The target is Activator of Hsp90 ATPase homologue 1/2-like C-terminal domain-containing protein, from bacteria: MFVIESNCTSESLTLKRVISAPVDRVYQAWVEPQKLAKWFGCSQTKKVEAELDFRVGGKYTIKMFVELAEQNKDSDAELQSKEGGAKTACQSEGSAQQNCIVNTVKGEYLEIEPSRKIVFTWTNNFPEFPADNTLVTVQFKDLGGKTELTLTHSRFLSEKSVEAHSFGWTATLEKLAESDFAA

The starting design is a 72-residue helical minibinder: QQSESSLRSRYIYNMLKDGLRRYRRRLKRSDDKAAALQALQFFLASAERVIGREELERLISEVLRELEDDDQ

The two are predicted to dock like this:
């Protein structure tokens, strides 16, 4: 059983998760845009575009294209949305489509310690749960073939933003933990 | 047409619905039922703070009905 620890204050969240993969592999999933694009987001995320200038002072942009089924048995949220069931045209930056949104996150890498720590800023475009120049710290602890990942996201100005981002990170980190690290 | 605000609210609601399904399955499958129940209760308390009590009750009812309908 994987251990998920969650702790929220009015301004920060912390999540901890053990991932059954070597620390170098889990770290590389954050570094390589094509790998990150496979696990970032939730079950409603149809496509991810990731541009990562992965160096201290480098900037990143992650766009998560989300398609909302109106009430649709074809998109069983557990499996069939992951397998590309409903192929609605939510594939461009314009979100003029009736049931599509694009969640954009961008920021800057502040600290990088290979296979140990990544620190970056986080600004979103989600007005209901805003994050403006918030801080994310990801730490990787080697457990001998497994990784203990600790994520702290701080400097929020809204408790609801903390809670909403905690749900988002929980979903995203579960996808990371379920990733195929063998390749 | 729905506003972007309405779409973002549906997005959060659907994310919480997926989360509820996951915690419920973990409760069914877990050897440590007390720990799984506590995790579910913590999830529900957090979800109430984000979408409110009435929306959470609707979400729970919807999940129960969808599981029943999917079995048909």
């Amino acid at each position: 059983m994987f251990v998920i620890e969650s702790n929220c204050t009015s301004e920060s969240l912390t999540l901890k998760r053990v991932i059954s993969a070597p620390v170098d592999r889990v770290y590389q999933a954050w570094v390589e845009p094509q790998k990150l694009a496979k696990w970032f987001g939730c079950s409603q995320t149809k496509k991810v575009e990731a541009e990562l200038d992965f160096r201290v002072g480098g900037k990143y942009t992650i766009k998560m294209f989300v398609e909302l089924a109106e009430q649709n048995k074809d998109s069983d949220a557990e499996l069939q949305s992951k397998e590309g069931g409903a192929k609605t045209a939510c594939q461009s930056e314009g979100s003029a489509q009736q049931n599509c949104i694009v969640n954009t996150v961008k920021g800057e890498y502040l600290e990088i310690e290979p296979s140990r720590k990544i620190v970056f800023t986080w600004t979103n475009n989600f007005p209901e749960f805003p994050a403006d120049n918030t801080l994310v710290t990801v730490q990787f602890k080697d457990l001998g073939g497994k990784t203990e990942l600790t994520l702290t996201h701080s400097r929020f100005l809204s408790e609801k933003s903390v809670e909403a981002h905690s749900f988002g990170w929980t979903a995203t980190l579960e996808k990371l933990a379920e990733s195929d690290f063998a390749a | 047409q729905q506003s972007e605000s309405s779409l973002r609210s549906r997005y959060i609601y659907n994310m919480l619905k997926d989360g509820l399904r996951r915690y419920r399955r973990r409760l069914k499958r877990s050897d440590d039922k007390a720990a799984a129940l506590q995790a579910l209760q913590f999830f529900l308390a957090s979800a109430e703070r984000v979408i409110g009590r009435e929306e959470l009750e609707r979400l729970i009812s919807e999940v129960l009905r969808e599981l029943e309908d999917d079995d048909q």

Binder helix 1 lies across target loops bearing C42, L68, F126 and F129 and a strand bearing I101. Helices 1 and 2 both meet target F167, on a helix that also carries the acidic E163 and E174. All structures and binding outcomes here are computed, not measured. Each round mutates the incumbent, the best design so far.

## Round 1: Q2Y, R22K, F43L, R49Y

Binder R22 and R49 form salt bridges with target E174 and E163, F43 rests on target F167, and Q2 has no steady partner. The variant is predicted to bind far worse. It has no reliable pose, so contacts cannot identify the cause.

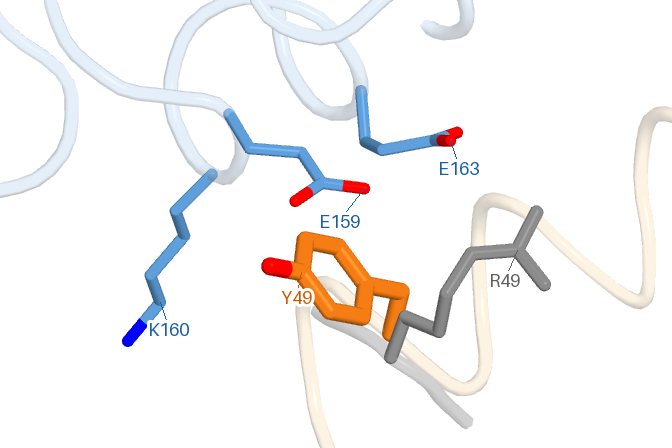
R49Y near target E159, K160 and E163, with the old side chain gray, the new one orange and target residues blue. Each close-up shows one of several predicted models, with close polar atoms joined by dashes; some don't hold up in repeat predictions, and the text doesn't count them.

## Round 2: M15Q, L16F

Binder M15 lies against target C42, F167 and G168, and L16 also touches F167. Predicted binding is much worse. Q15 retains only C42, while F16 still meets F167. A polar amide probably suits this nonpolar patch poorly, though the added bulk at 16 may contribute.

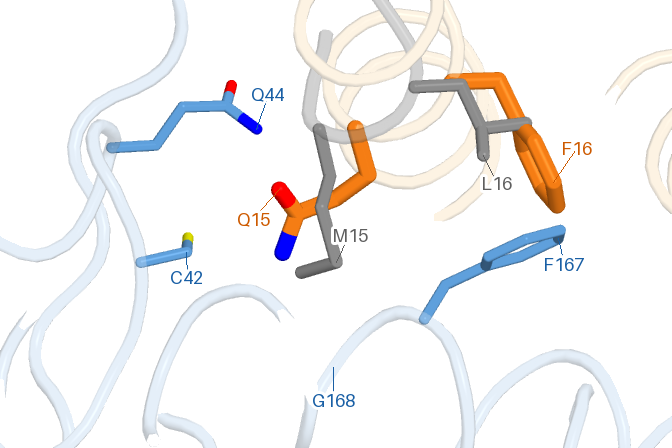
M15Q and L16F beside target C42, F167 and G168.

## Round 3: R10Q, M15I

Binder R10 touches target L68 and hydrogen-bonds to N99, while M15 spans target C42, F167 and G168. This pair is predicted to bind worse. Q10 loses the hydrogen bond and I15 misses G168, perhaps because both are shorter. Binder Y11 also loses its hold on target Q44.

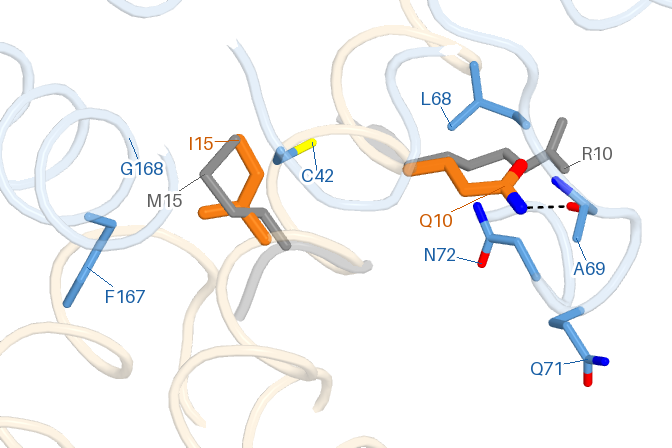
R10Q and M15I with target C42, L68, F167 and G168.

## Round 4: Y11M, N14F, M15L, R22N

Binder Y11 sits among target C42, V66, I101 and F126 and hydrogen-bonds to Q44 and N103. N14 bonds to target Q44, M15 covers the G168 patch, and R22 pairs with E174. The design is predicted to bind far worse. The pose shifts, and although M11, F14 and L15 still pack, those hydrogen bonds, the G168 contact and the salt bridge disappear. Nonpolar contact alone seems insufficient to position the helix.

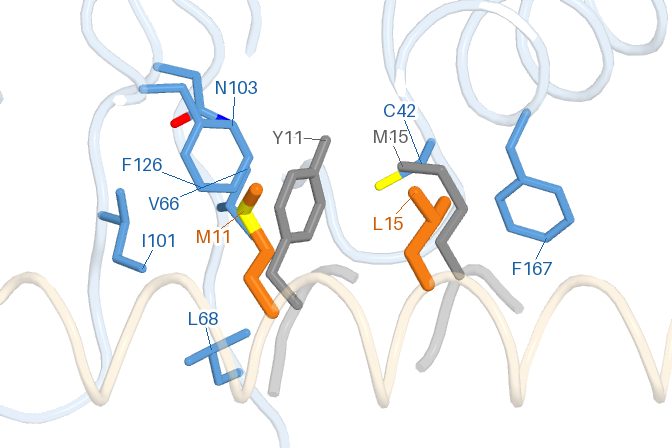
Y11M and M15L among target C42, V66, I101, F126 and F167.

## Round 5: R10Q, M15I, R26A, S46Q

Binder R10 contacts target L68 and N99, M15 and S46 both meet target F167, and R26 lies near the like-charged target R17. The prediction is far worse binding, with no dependable pose. Any relief of charge repulsion apparently fails to offset the other changes.

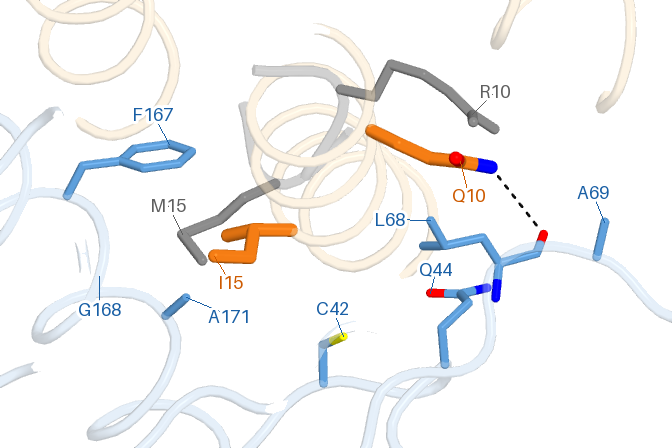
R10Q and M15I near target C42, Q44, L68 and F167.

## Round 6: I12D, R22Q, R26Y, S46N

Binder I12 nestles against target F126 and F129, while R22, R26 and S46 sit by target E174, R17 and F167, respectively. This combination is predicted to bind much worse, and its placement is uncertain. Burying aspartate against two aromatic rings is a plausible cause, though it is not tested alone.

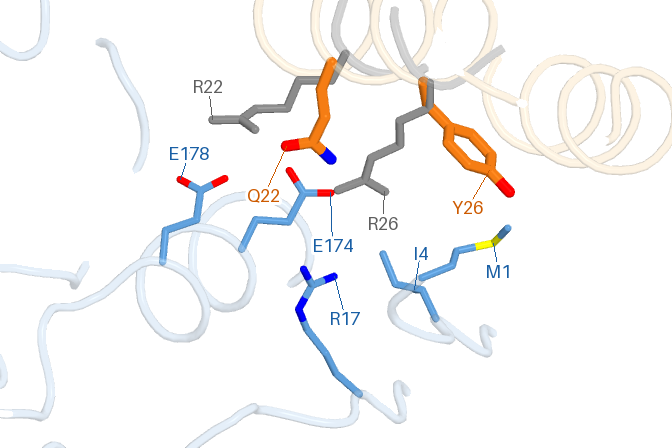
R26Y and R22Q, overlaid on the incumbent's pose, near target R17 and E174.

## Round 7: L7F, R10P, R25K, R49Q

Binder L7 touches target L68, N99 and I101, and R10 shares the first two. R49 pairs with target E163, and R25 is free. Binding is predicted to be far worse, and no trustworthy pose emerges. Proline, which lacks a backbone amide hydrogen, may disrupt helix 1. The starting design remains the incumbent.

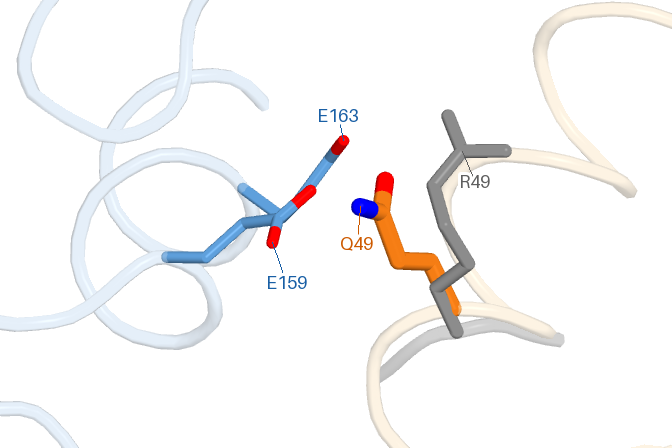
R49Q, overlaid on the incumbent's pose, near target E159 and E163.

## Round 8: S9M, I12M, Q38A, S46R

Binder S9 and Q38 have no steady partners, I12 touches target F126 and F129, and S46 touches target F167. The variant is predicted to bind better and becomes the incumbent, with all four mutations carried forward.

M9 now reaches target E128 and F129, and M12 keeps both rings while adding A164. R46 retains target F167 and hydrogen-bonds to S166, whereas A38 stays out of contact. Longer, flexible side chains probably fill unused space, but no single mutation can take the credit.

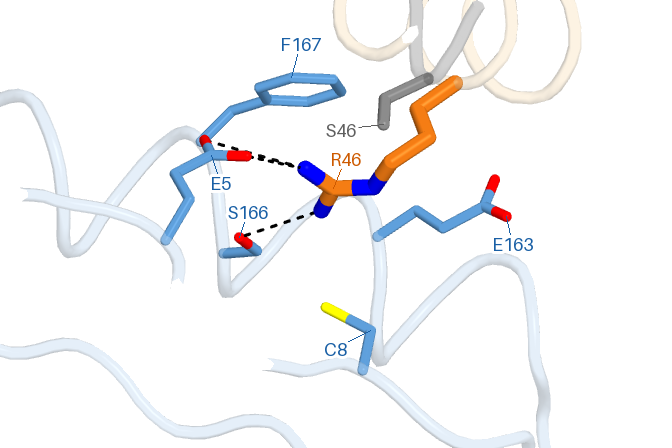
S46R beside target E163, S166 and F167.

## Round 9: R10Q, R46M

Binder R10 and R46 hydrogen-bond to target N99 and S166, respectively. With both replaced, the design is predicted to bind worse. Q10 touches target L68 and Q71, and M46 touches E163 and F167, but both bonds are gone and binder M12 leaves target F126. The new packing seems a poor exchange.

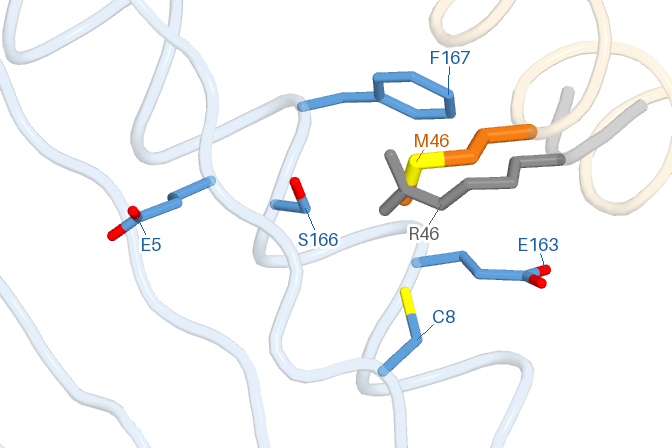
R46M beside target E163, S166 and F167.

## Round 10: Y23F, F42M

Binder Y23 leans on target F2, while binder F42 has no lasting target contact. Predicted binding is about the same, and the incumbent stays. Neither new residue engages the target, suggesting that the Y23 contact matters little.

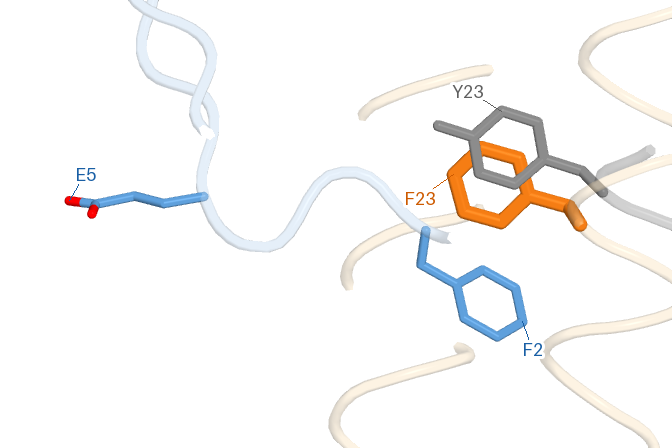
Y23F near target F2 and E5.

## Round 11: M15F, D18Q

Binder M15 covers target C42, F167 and G168, and D18 hydrogen-bonds to target S43. The pair is predicted to bind far worse. Yet Q18 keeps the bond, and F15 keeps all three partners and adds A171, so these contacts do not explain the drop. Binder M12 loses target F126, possibly because the rigid ring at 15 changes how the helix sits.

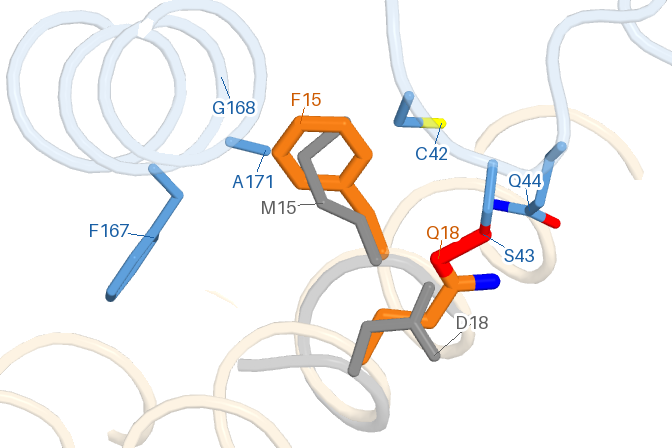
M15F and D18Q with target C42, S43, F167 and A171.

## Round 12: R22K, F43Y

In the incumbent, binder R22 only grazes target F2, T170 and A171, while F43 rests on target F167. This design is predicted to bind better, and both mutations are carried forward.

K22 lies against target F2 and forms a salt bridge with E174, and Y43 stays on F167. Lysine may fit this gap better, though the tyrosine could also contribute. R22K is also part of round 1, a reminder that a poor combination does not condemn each of its mutations.

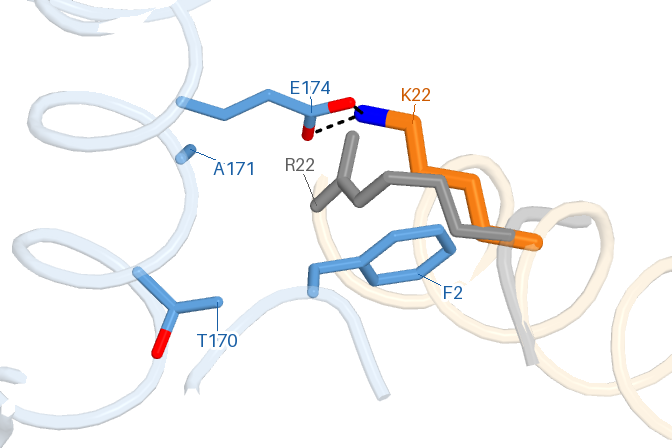
R22K among target F2, T170, A171 and E174.

## Round 13: L7Y, D69E

Binder L7 fits against target L68, N99 and I101, and D69, on helix 3, has no steady partner. The outcome is worse predicted binding. Y7 keeps those neighbours and adds a hydrogen bond to the backbone of target Q98, while E69 remains free. The contacts leave the decline unexplained.

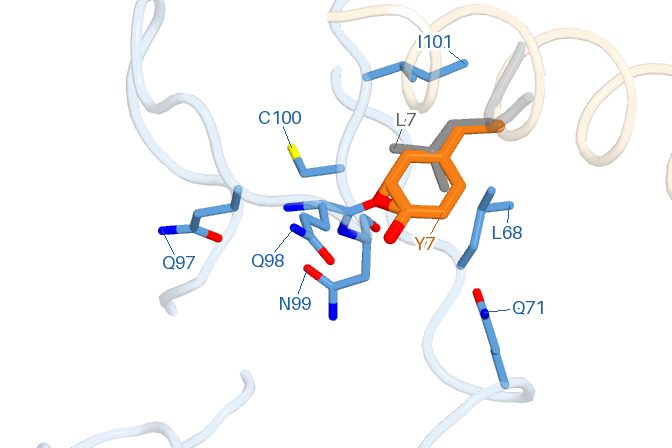
L7Y with target L68, Q98, N99 and I101.

## Round 14: L16I, R26A

Binder L16 touches target F167, and R26 has no steady contact in this incumbent. The variant is predicted to bind much worse. I16 still meets F167 and A26 touches target F2, but binder M12 loses target F126. Isoleucine's branching near the backbone may disturb helix packing, although R26A cannot be excluded.

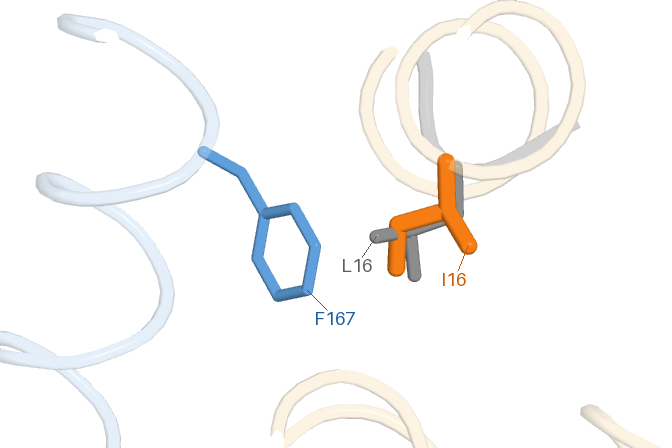
L16I against target F167.

## Round 15: M15R, L16R, R49M, V50F

Binder M15, L16 and V50 surround target F167, V50 also meets target F129 and E163, and R49 pairs with E163. Predicted binding is far worse, with no credible pose. Two positive charges in a nonpolar cluster are a likely cause, perhaps compounded by crowding and the removed salt bridge.

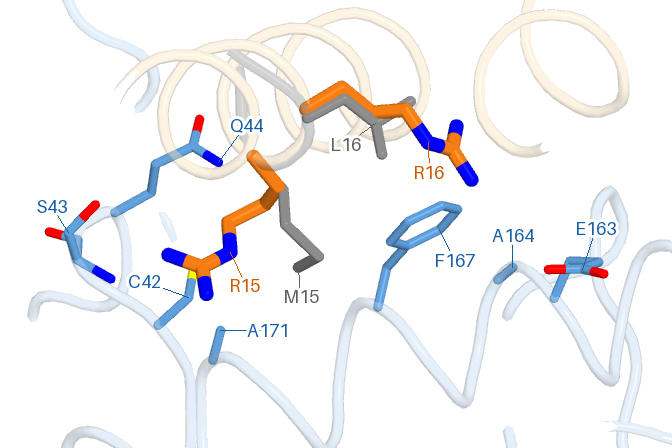
M15R and L16R, overlaid on the incumbent's pose, near target C42, A164 and F167.

## What the target favors

The best design is that of round 12, carrying S9M, I12M, R22K, Q38A, F43Y and S46R. It is predicted to bind far better than the start, with a confidently modelled interface: QQSESSLRMRYMYNMLKDGLRKYRRRLKRSDDKAAALAALQFYLARAERVIGREELERLISEVLRELEDDDQ

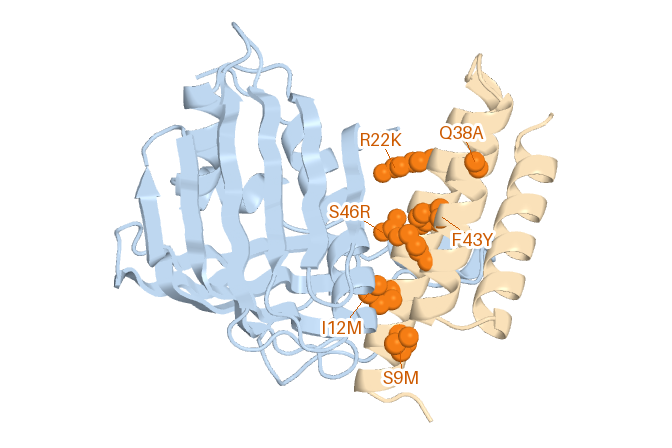
The final complex, with the target pale blue, the binder pale orange and side chains that differ from the start as orange spheres.

The predictions favor a nonpolar stripe along binder helix 1: L7 and Y11 against target I101, flexible methionines at 9 and 12 by target F129, and M15 across target C42, F167 and G168. Binder L16, V50 and an aromatic ring at 43 complete the packing around F167.

Around that core they favor polar partners. Binder R8, K22, R46 and R49 offer positive charge to target E128, E174 and E163, while binder R10, N14 and D18 hydrogen-bond to target N99, Q44 and S43.

They disfavor charge in the core, proline in helix 1 and larger rings at binder position 7. Every variant replacing binder R10, M15 or L16 is also predicted to bind worse, even with conservative substitutions. Because mutations always come in groups, these preferences for individual positions remain inferences.